The target is a bacterial DUF427 domain-containing protein: MTAPGHPHAIHIEPNPNRVRVMFNGTVIADTRRALVLREGPLPPAQYIPREDVAMAFLRPTTHSTHCPFKGDASYFTVSVDGRTAENAVWTYQAPLLAVADIKDYVAFYPEKMDAIEELPPSA

The starting antibody Fv, with each chain numbered sequentially: VH: QVELVQSGAEVKKPGESLKISCKGSGYSEYTLILGWVRQAPGKGLEWMGIISVRIGMKRYSPSFQGQVTISADKSISTAYLQWSSLKASDTAMYYCAWLYFLYKGGYFDYWGQGTLVTVSS VL: DIALTQPASVSGSPGQSITISCTGTSSDFDDDYLVSWYQQHPGKAPKLMIYENSERASGVSNRFSGSKSGNTASLTISGLQAEDEADYYCSSFSNSRERAVFGGGTKLTVL

The predicted pose of the binder on its target:
Amino acid sequence: MTAPGHPHAIHIEPNPNRVRVMFNGTVIADTRRALVLREGPLPPAQYIPREDVAMAFLRPTTHSTHCPFKGDASYFTVSVDGRTAENAVWTYQAPLLAVADIKDYVAFYPEKMDAIEELPPSA
Amino acid sequence: QVELVQSGAEVKKPGESLKISCKGSGYSEYTLILGWVRQAPGKGLEWMGIISVRIGMKRYSPSFQGQVTISADKSISTAYLQWSSLKASDTAMYYCAWLYFLYKGGYFDYWGQGTLVTVSS
Amino acid sequence: DIALTQPASVSGSPGQSITISCTGTSSDFDDDYLVSWYQQHPGKAPKLMIYENSERASGVSNRFSGSKSGNTASLTISGLQAEDEADYYCSSFSNSRERAVFGGGTKLTVL
Repeated sequence: MTAPGHPHAIHIEPNPNRVRVMFNGTVIADTRRALVLREGPLPPAQYIPREDVAMAFLRPTTHSTHCPFKGDASYFTVSVDGRTAENAVWTYQAPLLAVADIKDYVAFYPEKMDAIEELPPSA
Repeated sequence: QVELVQSGAEVKKPGESLKISCKGSGYSEYTLILGWVRQAPGKGLEWMGIISVRIGMKRYSPSFQGQVTISADKSISTAYLQWSSLKASDTAMYYCAWLYFLYKGGYFDYWGQGTLVTVSS
Repeated sequence: DIALTQPASVSGSPGQSITISCTGTSSDFDDDYLVSWYQQHPGKAPKLMIYENSERASGVSNRFSGSKSGNTASLTISGLQAEDEADYYCSSFSNSRERAVFGGGTKLTVL
């Protein structure tokens, strides 16, 4: 039996903490329902349901990438008060079954945001 | 502890419908991906398909596409295998098994006890 | 899609070692597929023995070992005991194809 945290494991768990995403002085996502994707040695990724994202700041782009383990990602550019972060948000609209739970969630590149905060659930 | 509990044995006639179940417990709700595996009397294991119980996404083996329906009810952590019209050749043991994913693949970590389906005149 | 071929039967005496082979029909079996092995006693559900080619499942005796080289995976059972008499299946699941396959099974008899 393989335990969670195995170096080759891929799995998704609910994040009990509050997650907020900041860009150009604006909170563009704020959720208590993030999913954490753990993929072997990679840093954990925060996936946020779209109902907790200010989608009006996000513009779809034609950029796409392929992961043999997750499927095809599509992208959004973030724009707030004239400042942009190109292709700063990704999503899987048709994920492979191993990561089905992240279907239509969005994730943000931390280096393209002002901050991605993880706060205690009571905050 | 992970546990998969399947519905009881069935004795049916050709042409009848049937829906059998597999209920999971002791797992994370985001990791319940169940496979259905058939074993005809005296024969080997055959993979039929898989389903994510929470999301309802499913895949069928080409050999079973259009032959059965796989579905789930996430509110009770249960997957189903269903026939609209049984044939005598559907006589088999049917297992559900929890598919655990690794970076490059997966394996069937826990197995239900099996449901024997007998279809005879 | 790949198929996995196993011998129909193998036999050994108590205390001996035996090896069960599992051969893939595709040239990409070597690099792209991880193999798991299942033991099935009569009237029982299969039990996971080996995953990720060579990792033993929790509670599985170190008499069981797995390996994979080229297009062939192998299950080796050392120090055979009467309780090892069972059917053994190799299997692989492809994440990218979202499909599983089982070998035809091997009946192990302990003489």

All structures and binding changes described here are computed predictions, and none has been measured.

Is binding worse or better with VH M57A+D109Q, where the methionine rests on target Leu97 and Ala100 and the aspartate on target Met1?

Worse, by prediction, so the starting design remains the incumbent, the best so far. The variant cannot be placed reliably on the target. Losing the methionine's nonpolar bulk may matter, but the two mutations cannot be judged separately.

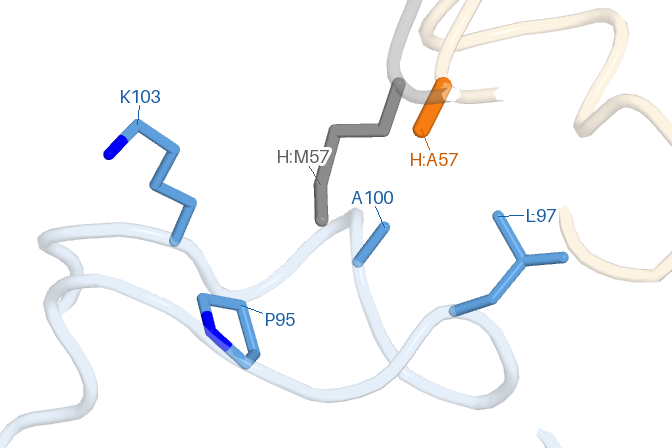
VH M57A near target Pro95, Leu97 and Ala100, with the old side chain gray, the new one orange and target residues blue. Dashes in these pictures mark polar contacts in a single prediction; only those that persist from model to model count as bonds in the text.

VH Arg54 forms a salt bridge with target Asp101. Is R54K an upgrade?

No, it is a large predicted downgrade, with no dependable structure to inspect. Lysine keeps the positive charge, which suggests that this site also needs arginine's reach or its flat, hydrogen-bonding guanidinium group.

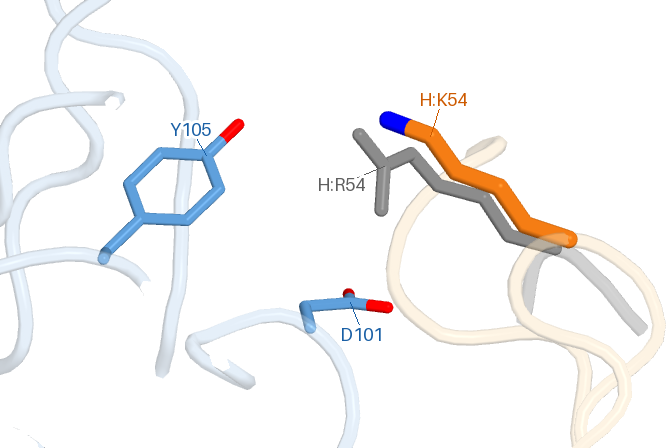
VH R54K with target Asp101 and Tyr105.

VH Tyr107 lies against target Thr2 and hydrogen-bonds to it. Does Y107R make a better, worse or equivalent binder?

A worse binder, as computed. Where the arginine settles is uncertain, but a flexible, charged side chain is plausibly a poor substitute for a ring that offers both a flat surface and a hydroxyl.

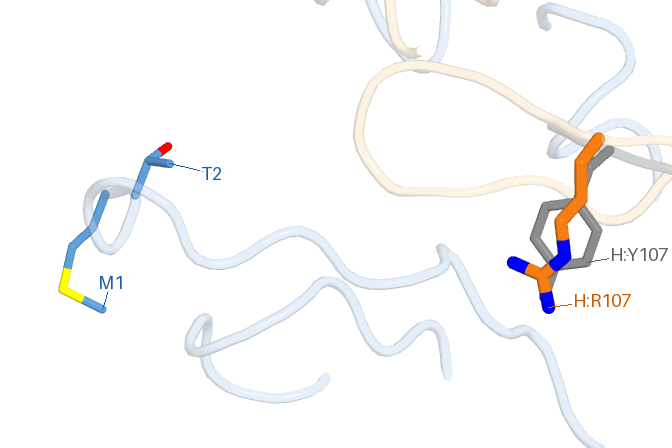
VH Y107R beside target Met1 and Thr2.

VH Tyr103, in CDR-H3, touches target His8 and Phe69 and makes a main-chain hydrogen bond with His8. Does Y103I help or hurt?

It is predicted to help, and this variant becomes the incumbent. Isoleucine keeps those interactions and also reaches target Ile10. Elsewhere, VH Leu102 gains contact with target Ala9, and VH Arg59 with target Leu97. A compact, branched side chain probably fits this largely nonpolar patch better than the long phenol.

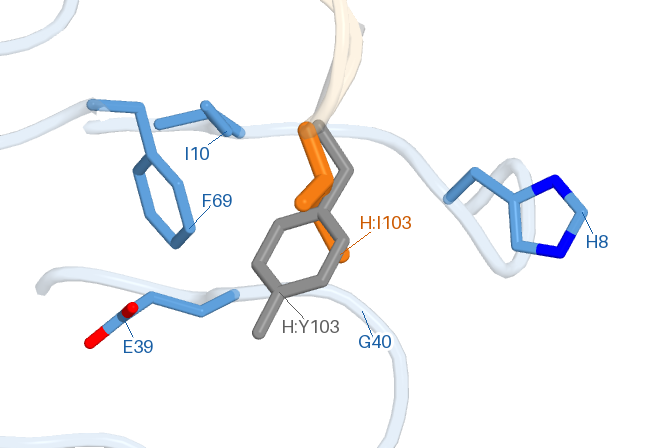
VH Y103I among target His8, Ile10, Glu39 and Phe69.

VH Asp109 began next to target Met1. If the aim is a binder at least as good as the incumbent, does D109L clear that bar?

Yes, it roughly matches it in predicted binding, though a tie is not carried forward. Leucine touches target Thr2, and VH Tyr100 gains a hydrogen bond to the backbone of target Ala3, while VH Ile103 loses target Ile10. The negative charge here appears dispensable.

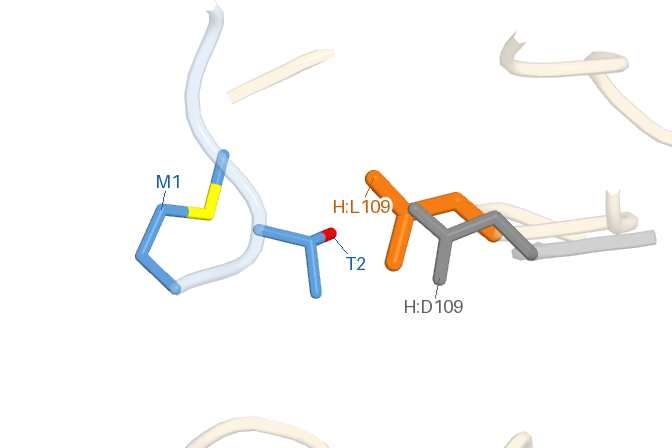
VH D109L beside target Met1 and Thr2.

Does VH Y100V, replacing a ring that lies on target Thr2 and Ala9, give tighter binding than the incumbent?

No, modelled binding is essentially unchanged, and the tyrosine stays. Valine only grazes Thr2, and VH Leu102 and Arg59 lose contacts too. New interactions of VH Tyr27 and Asp109 with target Met1 may compensate.

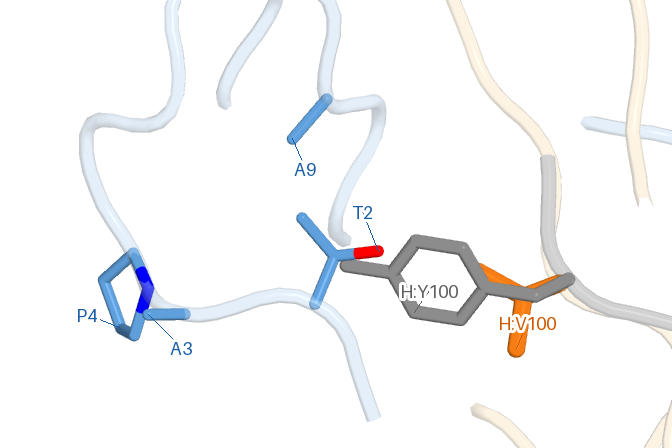
VH Y100V with target Thr2, Ala3, Pro4 and Ala9.

VH Arg59 leans on target Leu97. Is binding worse or better with R59E?

Neither: the prediction hardly moves, and arginine is retained. Glutamate touches Leu97 as well, although VH Met57 loses that contact and VH Leu102 loses target Ala9. Tolerance of a charge reversal suggests that charge matters little here, as fits an uncharged partner.

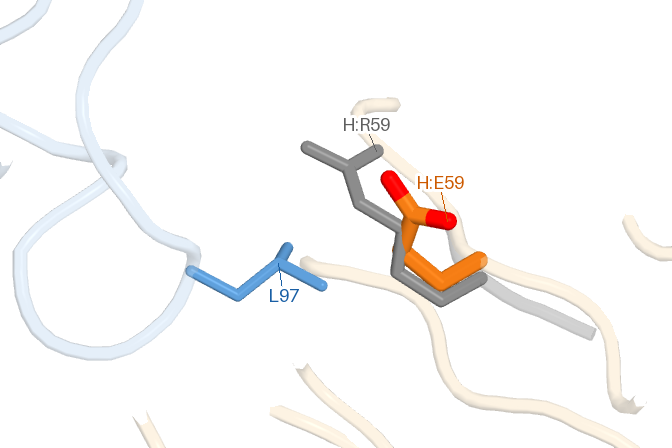
VH R59E beside target Leu97.

In CDR-H2, VH Ile55 contacts target Ala100 and Asp101, and VH Met57 contacts target Leu97 and Ala100. Is I55A+M57E an upgrade?

No, it is computed to be more of a sidegrade and is not adopted. Both new residues keep only Ala100, while VH Tyr100 loses its packing against target Thr2 and VH Phe101 against target Leu97. The contacts do not explain why this thinner interface does as well.

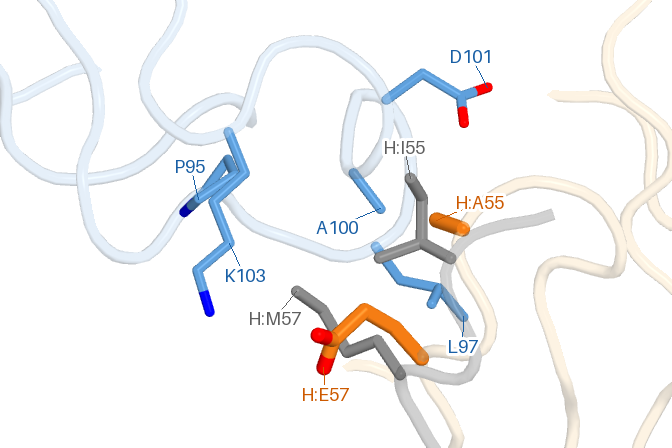
VH I55A+M57E near target Leu97, Ala100, Asp101 and Lys103.

VH Thr31, in CDR-H1, only brushes target Ile12 and Asp101. How does T31W rate: better binder, worse binder or equivalent?

Equivalent, by prediction, so the incumbent stands. Tryptophan reaches target Met1 and His11, but simply covering more surface does not seem to be enough at this position.

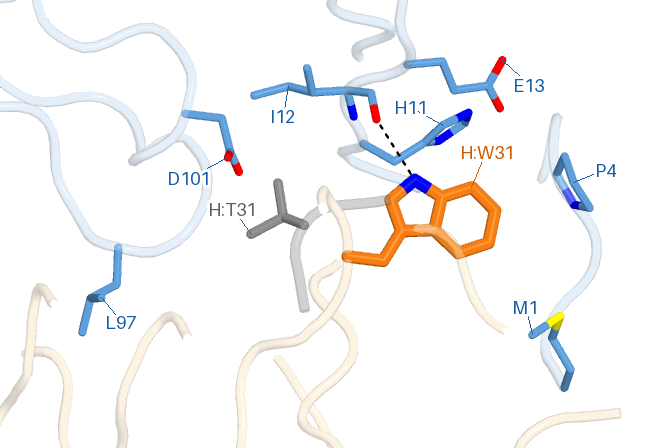
VH T31W with target Met1, His11, Ile12 and Asp101.

Does VH T31P + VL S96D help or hurt, changing that same threonine along with a serine that skims target Pro68 and Leu96?

Neither, in the model, and both mutations are left behind. The proline lightly touches target Ala98 and Asp101, and the new aspartate stays as marginal as the serine. VH Tyr30 gains target Ile12, while CDR-H3 gives up contacts, including the main-chain hydrogen bond between VH Phe101 and target Ile10. Neither new side chain engages the target closely, which may explain the tie.

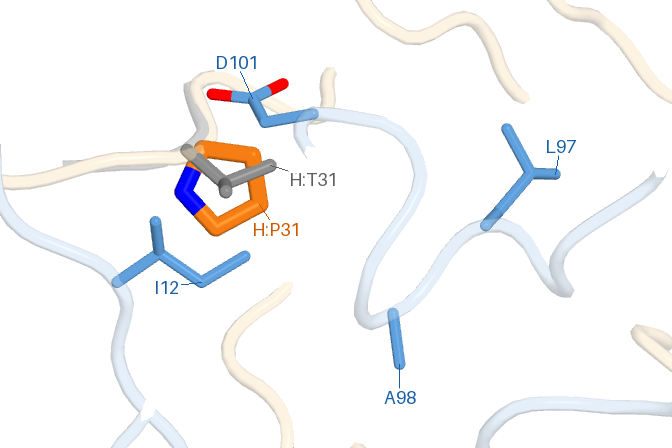
VH T31P near target Ile12, Ala98 and Asp101.

VH Thr31 still makes only glancing contact, and VL Phe93 has no consistent target partner. Is VH T31Q + VL F93Y at least as good as the incumbent?

Yes, it is predicted to surpass it by a wide margin, and both mutations are carried forward. Glutamine hydrogen-bonds to the backbone of target Ile10 and Ile12, lies against His11 and Ile12, and bonds through its own backbone to target Asp101. VL Tyr93 merely brushes target Leu97. VH Arg54 gains a hydrogen bond to target Tyr105, VH Phe101 takes over target Ile10 from VH Ile103, and VH Met57 loses target Leu97.

An amide can both donate and accept hydrogen bonds, which suits the exposed backbone of a strand. That makes glutamine the likelier contributor, though this step does not isolate it.

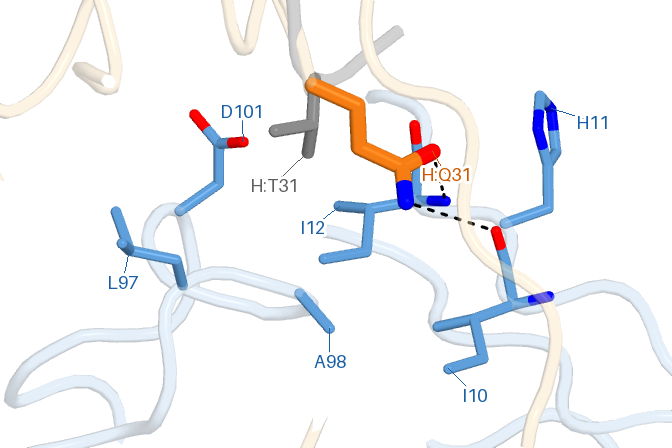
VH T31Q with target Ile10, His11, Ile12 and Asp101.

VH Tyr107 continues to rest on target Thr2 and hydrogen-bond to it. Does the Y107N variant bind more tightly than the incumbent?

No, binding is expected to be weaker. Asparagine keeps the hydrogen bond but loses the packing, and among other shifts VH Gln31 loses its bonds to target Ile10 and Asp101. Since arginine also fares worse here, the ring probably supplies something that a polar group alone cannot.

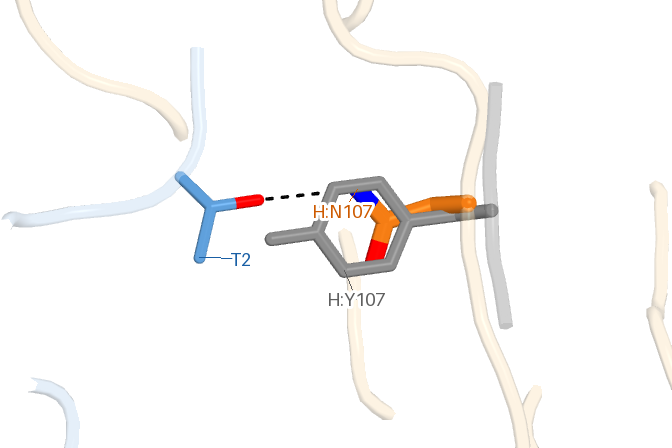
VH Y107N beside target Thr2.

VH Gln31 holds the target strand from Ile10 to Ile12, and VL Asn95 touches target Phe69. Is binding worse or better with VH Q31T + VL N95L?

Far worse, as predicted. Leucine still meets Phe69, but threonine makes none of the glutamine's hydrogen bonds and scarcely reaches target His11 and Ile12. The lost hold on the strand is the likely cause, and VL Tyr93 does not rescue the variant, although a cost from the leucine cannot be excluded.

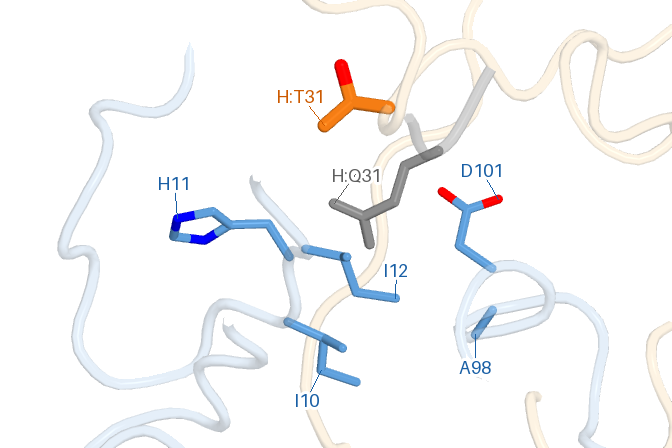
VH Q31T with target Ile10, His11, Ile12 and Asp101.

VH Ile33 now only just touches target Leu97. Does I33V help or hurt?

It helps in the model, giving a new incumbent. Valine's own contact is equally faint, but VH Gln31 adds a hydrogen bond to the backbone of target Ala98, and VH Met57 regains Leu97. The benefit is probably indirect, with the smaller side chain letting its neighbors settle against the target.

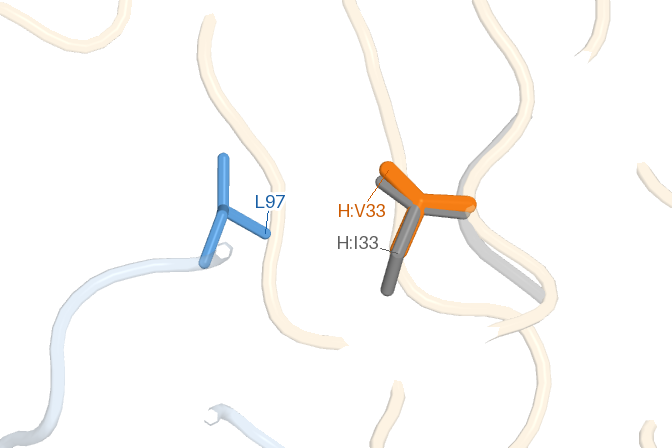
VH I33V beside target Leu97.

VH Arg54 engages both the carboxylate and the backbone of target Asp101, while VH Arg59 sits on target Leu97. Does R54T+R59N at least match the incumbent?

No, its predicted binding falls far short. Threonine hydrogen-bonds to Asp101 but cannot form a salt bridge. Asparagine hardly reaches Leu97, and VH Met57 slips off it too. Given the earlier cost of R54K and the tolerance of R59E, position 54 is the stronger suspect.

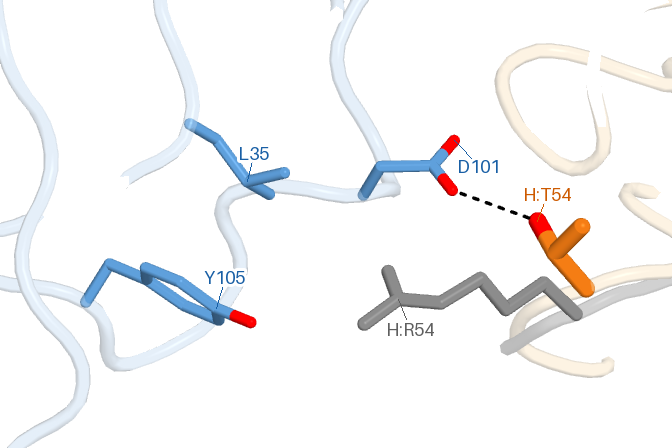
VH R54T with target Leu35, Asp101 and Tyr105.

The ring of VH Tyr30 nestles against target Pro14, Leu35 and Asp101. Is Y30G an upgrade?

No, it is computed to be a severe downgrade. Glycine makes a main-chain hydrogen bond with target Ile12, but the ring's contacts vanish. VH Gln31 also leaves the Ile10 to Ile12 strand for target Val99, Ala100 and Asp101. The tyrosine therefore seems both to cover a nonpolar patch and to keep its neighbor in position.

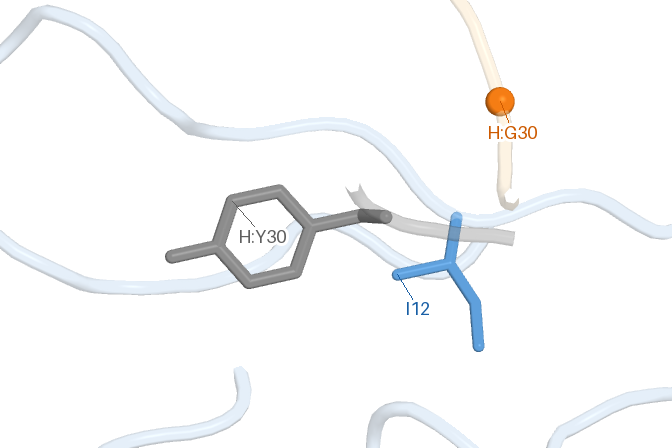
VH Y30G near target Ile12, with the old binder overlaid on the new pose.

VH Gln31 hydrogen-bonds to the backbone of target Ile10, Ile12 and Ala98. Does Q31N make a better, worse or equivalent binder?

A worse one, by prediction. Asparagine keeps the bonds to target Ile12 and Asp101 but loses those to Ile10 and Ala98, along with the contact with target His11. It carries the same amide on a chain one carbon shorter, so this single mutation points to the importance of reach.

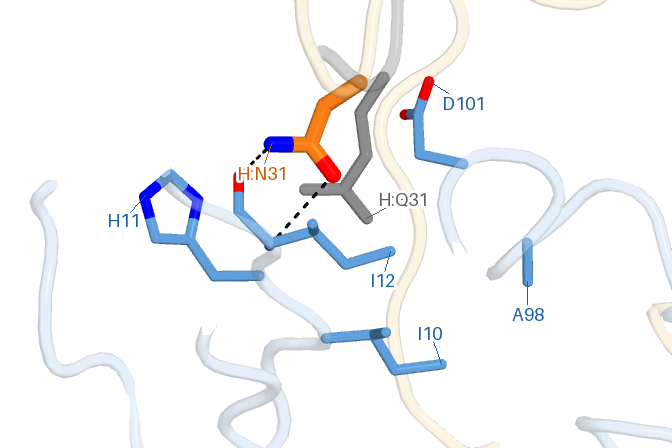
VH Q31N with target Ile10, His11, Ile12 and Ala98.

Which design comes out best overall?

It carries VH T31Q+I33V+Y103I and VL F93Y, has a confidently modelled interface, and is predicted to bind far better than the start: VH: QVELVQSGAEVKKPGESLKISCKGSGYSEYQLVLGWVRQAPGKGLEWMGIISVRIGMKRYSPSFQGQVTISADKSISTAYLQWSSLKASDTAMYYCAWLYFLIKGGYFDYWGQGTLVTVSS VL: DIALTQPASVSGSPGQSITISCTGTSSDFDDDYLVSWYQQHPGKAPKLMIYENSERASGVSNRFSGSKSGNTASLTISGLQAEDEADYYCSSYSNSRERAVFGGGTKLTVL

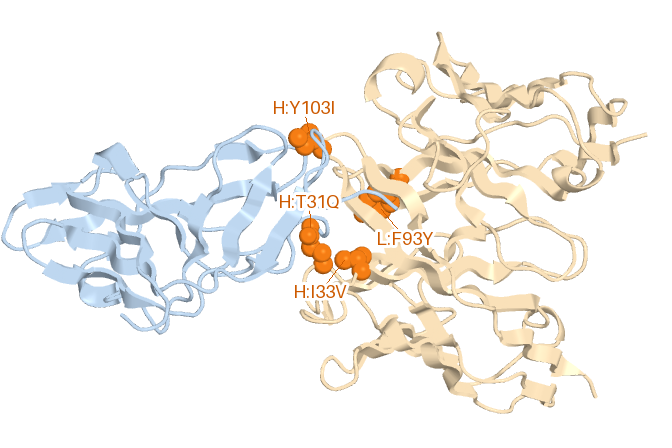
The final complex, with the target pale blue, the binder pale orange and side chains that differ from the start as orange spheres.

What does this target want from a binder?

The predictions favor an interface carried mainly by VH, holding the target's Ile10 to Ile12 strand and its Leu97 to Asp101 loop. They favor an aromatic ring at VH 30 against target Pro14 and Leu35, glutamine's long amide at VH 31 to bridge strand and loop, and arginine at VH 54 for target Asp101. Compact, branched side chains are preferred at VH 103, where isoleucine meets target His8 and Phe69, and at VH 33, where valine outperforms isoleucine. Tyrosine is preferred at VH 107, beside target Thr2. VH Phe101 and Leu102 and VL Glu52 and Glu98 also make modelled contacts but are never varied, and VL F93Y is never tested alone.

Single mutations at VH 59, 100 and 109 are tolerated without predicted gain, and the evidence at VH 57 is mixed. The predictions argue against removing the rings at VH 30 and 107, shortening VH Gln31, or replacing VH Arg54, even with lysine.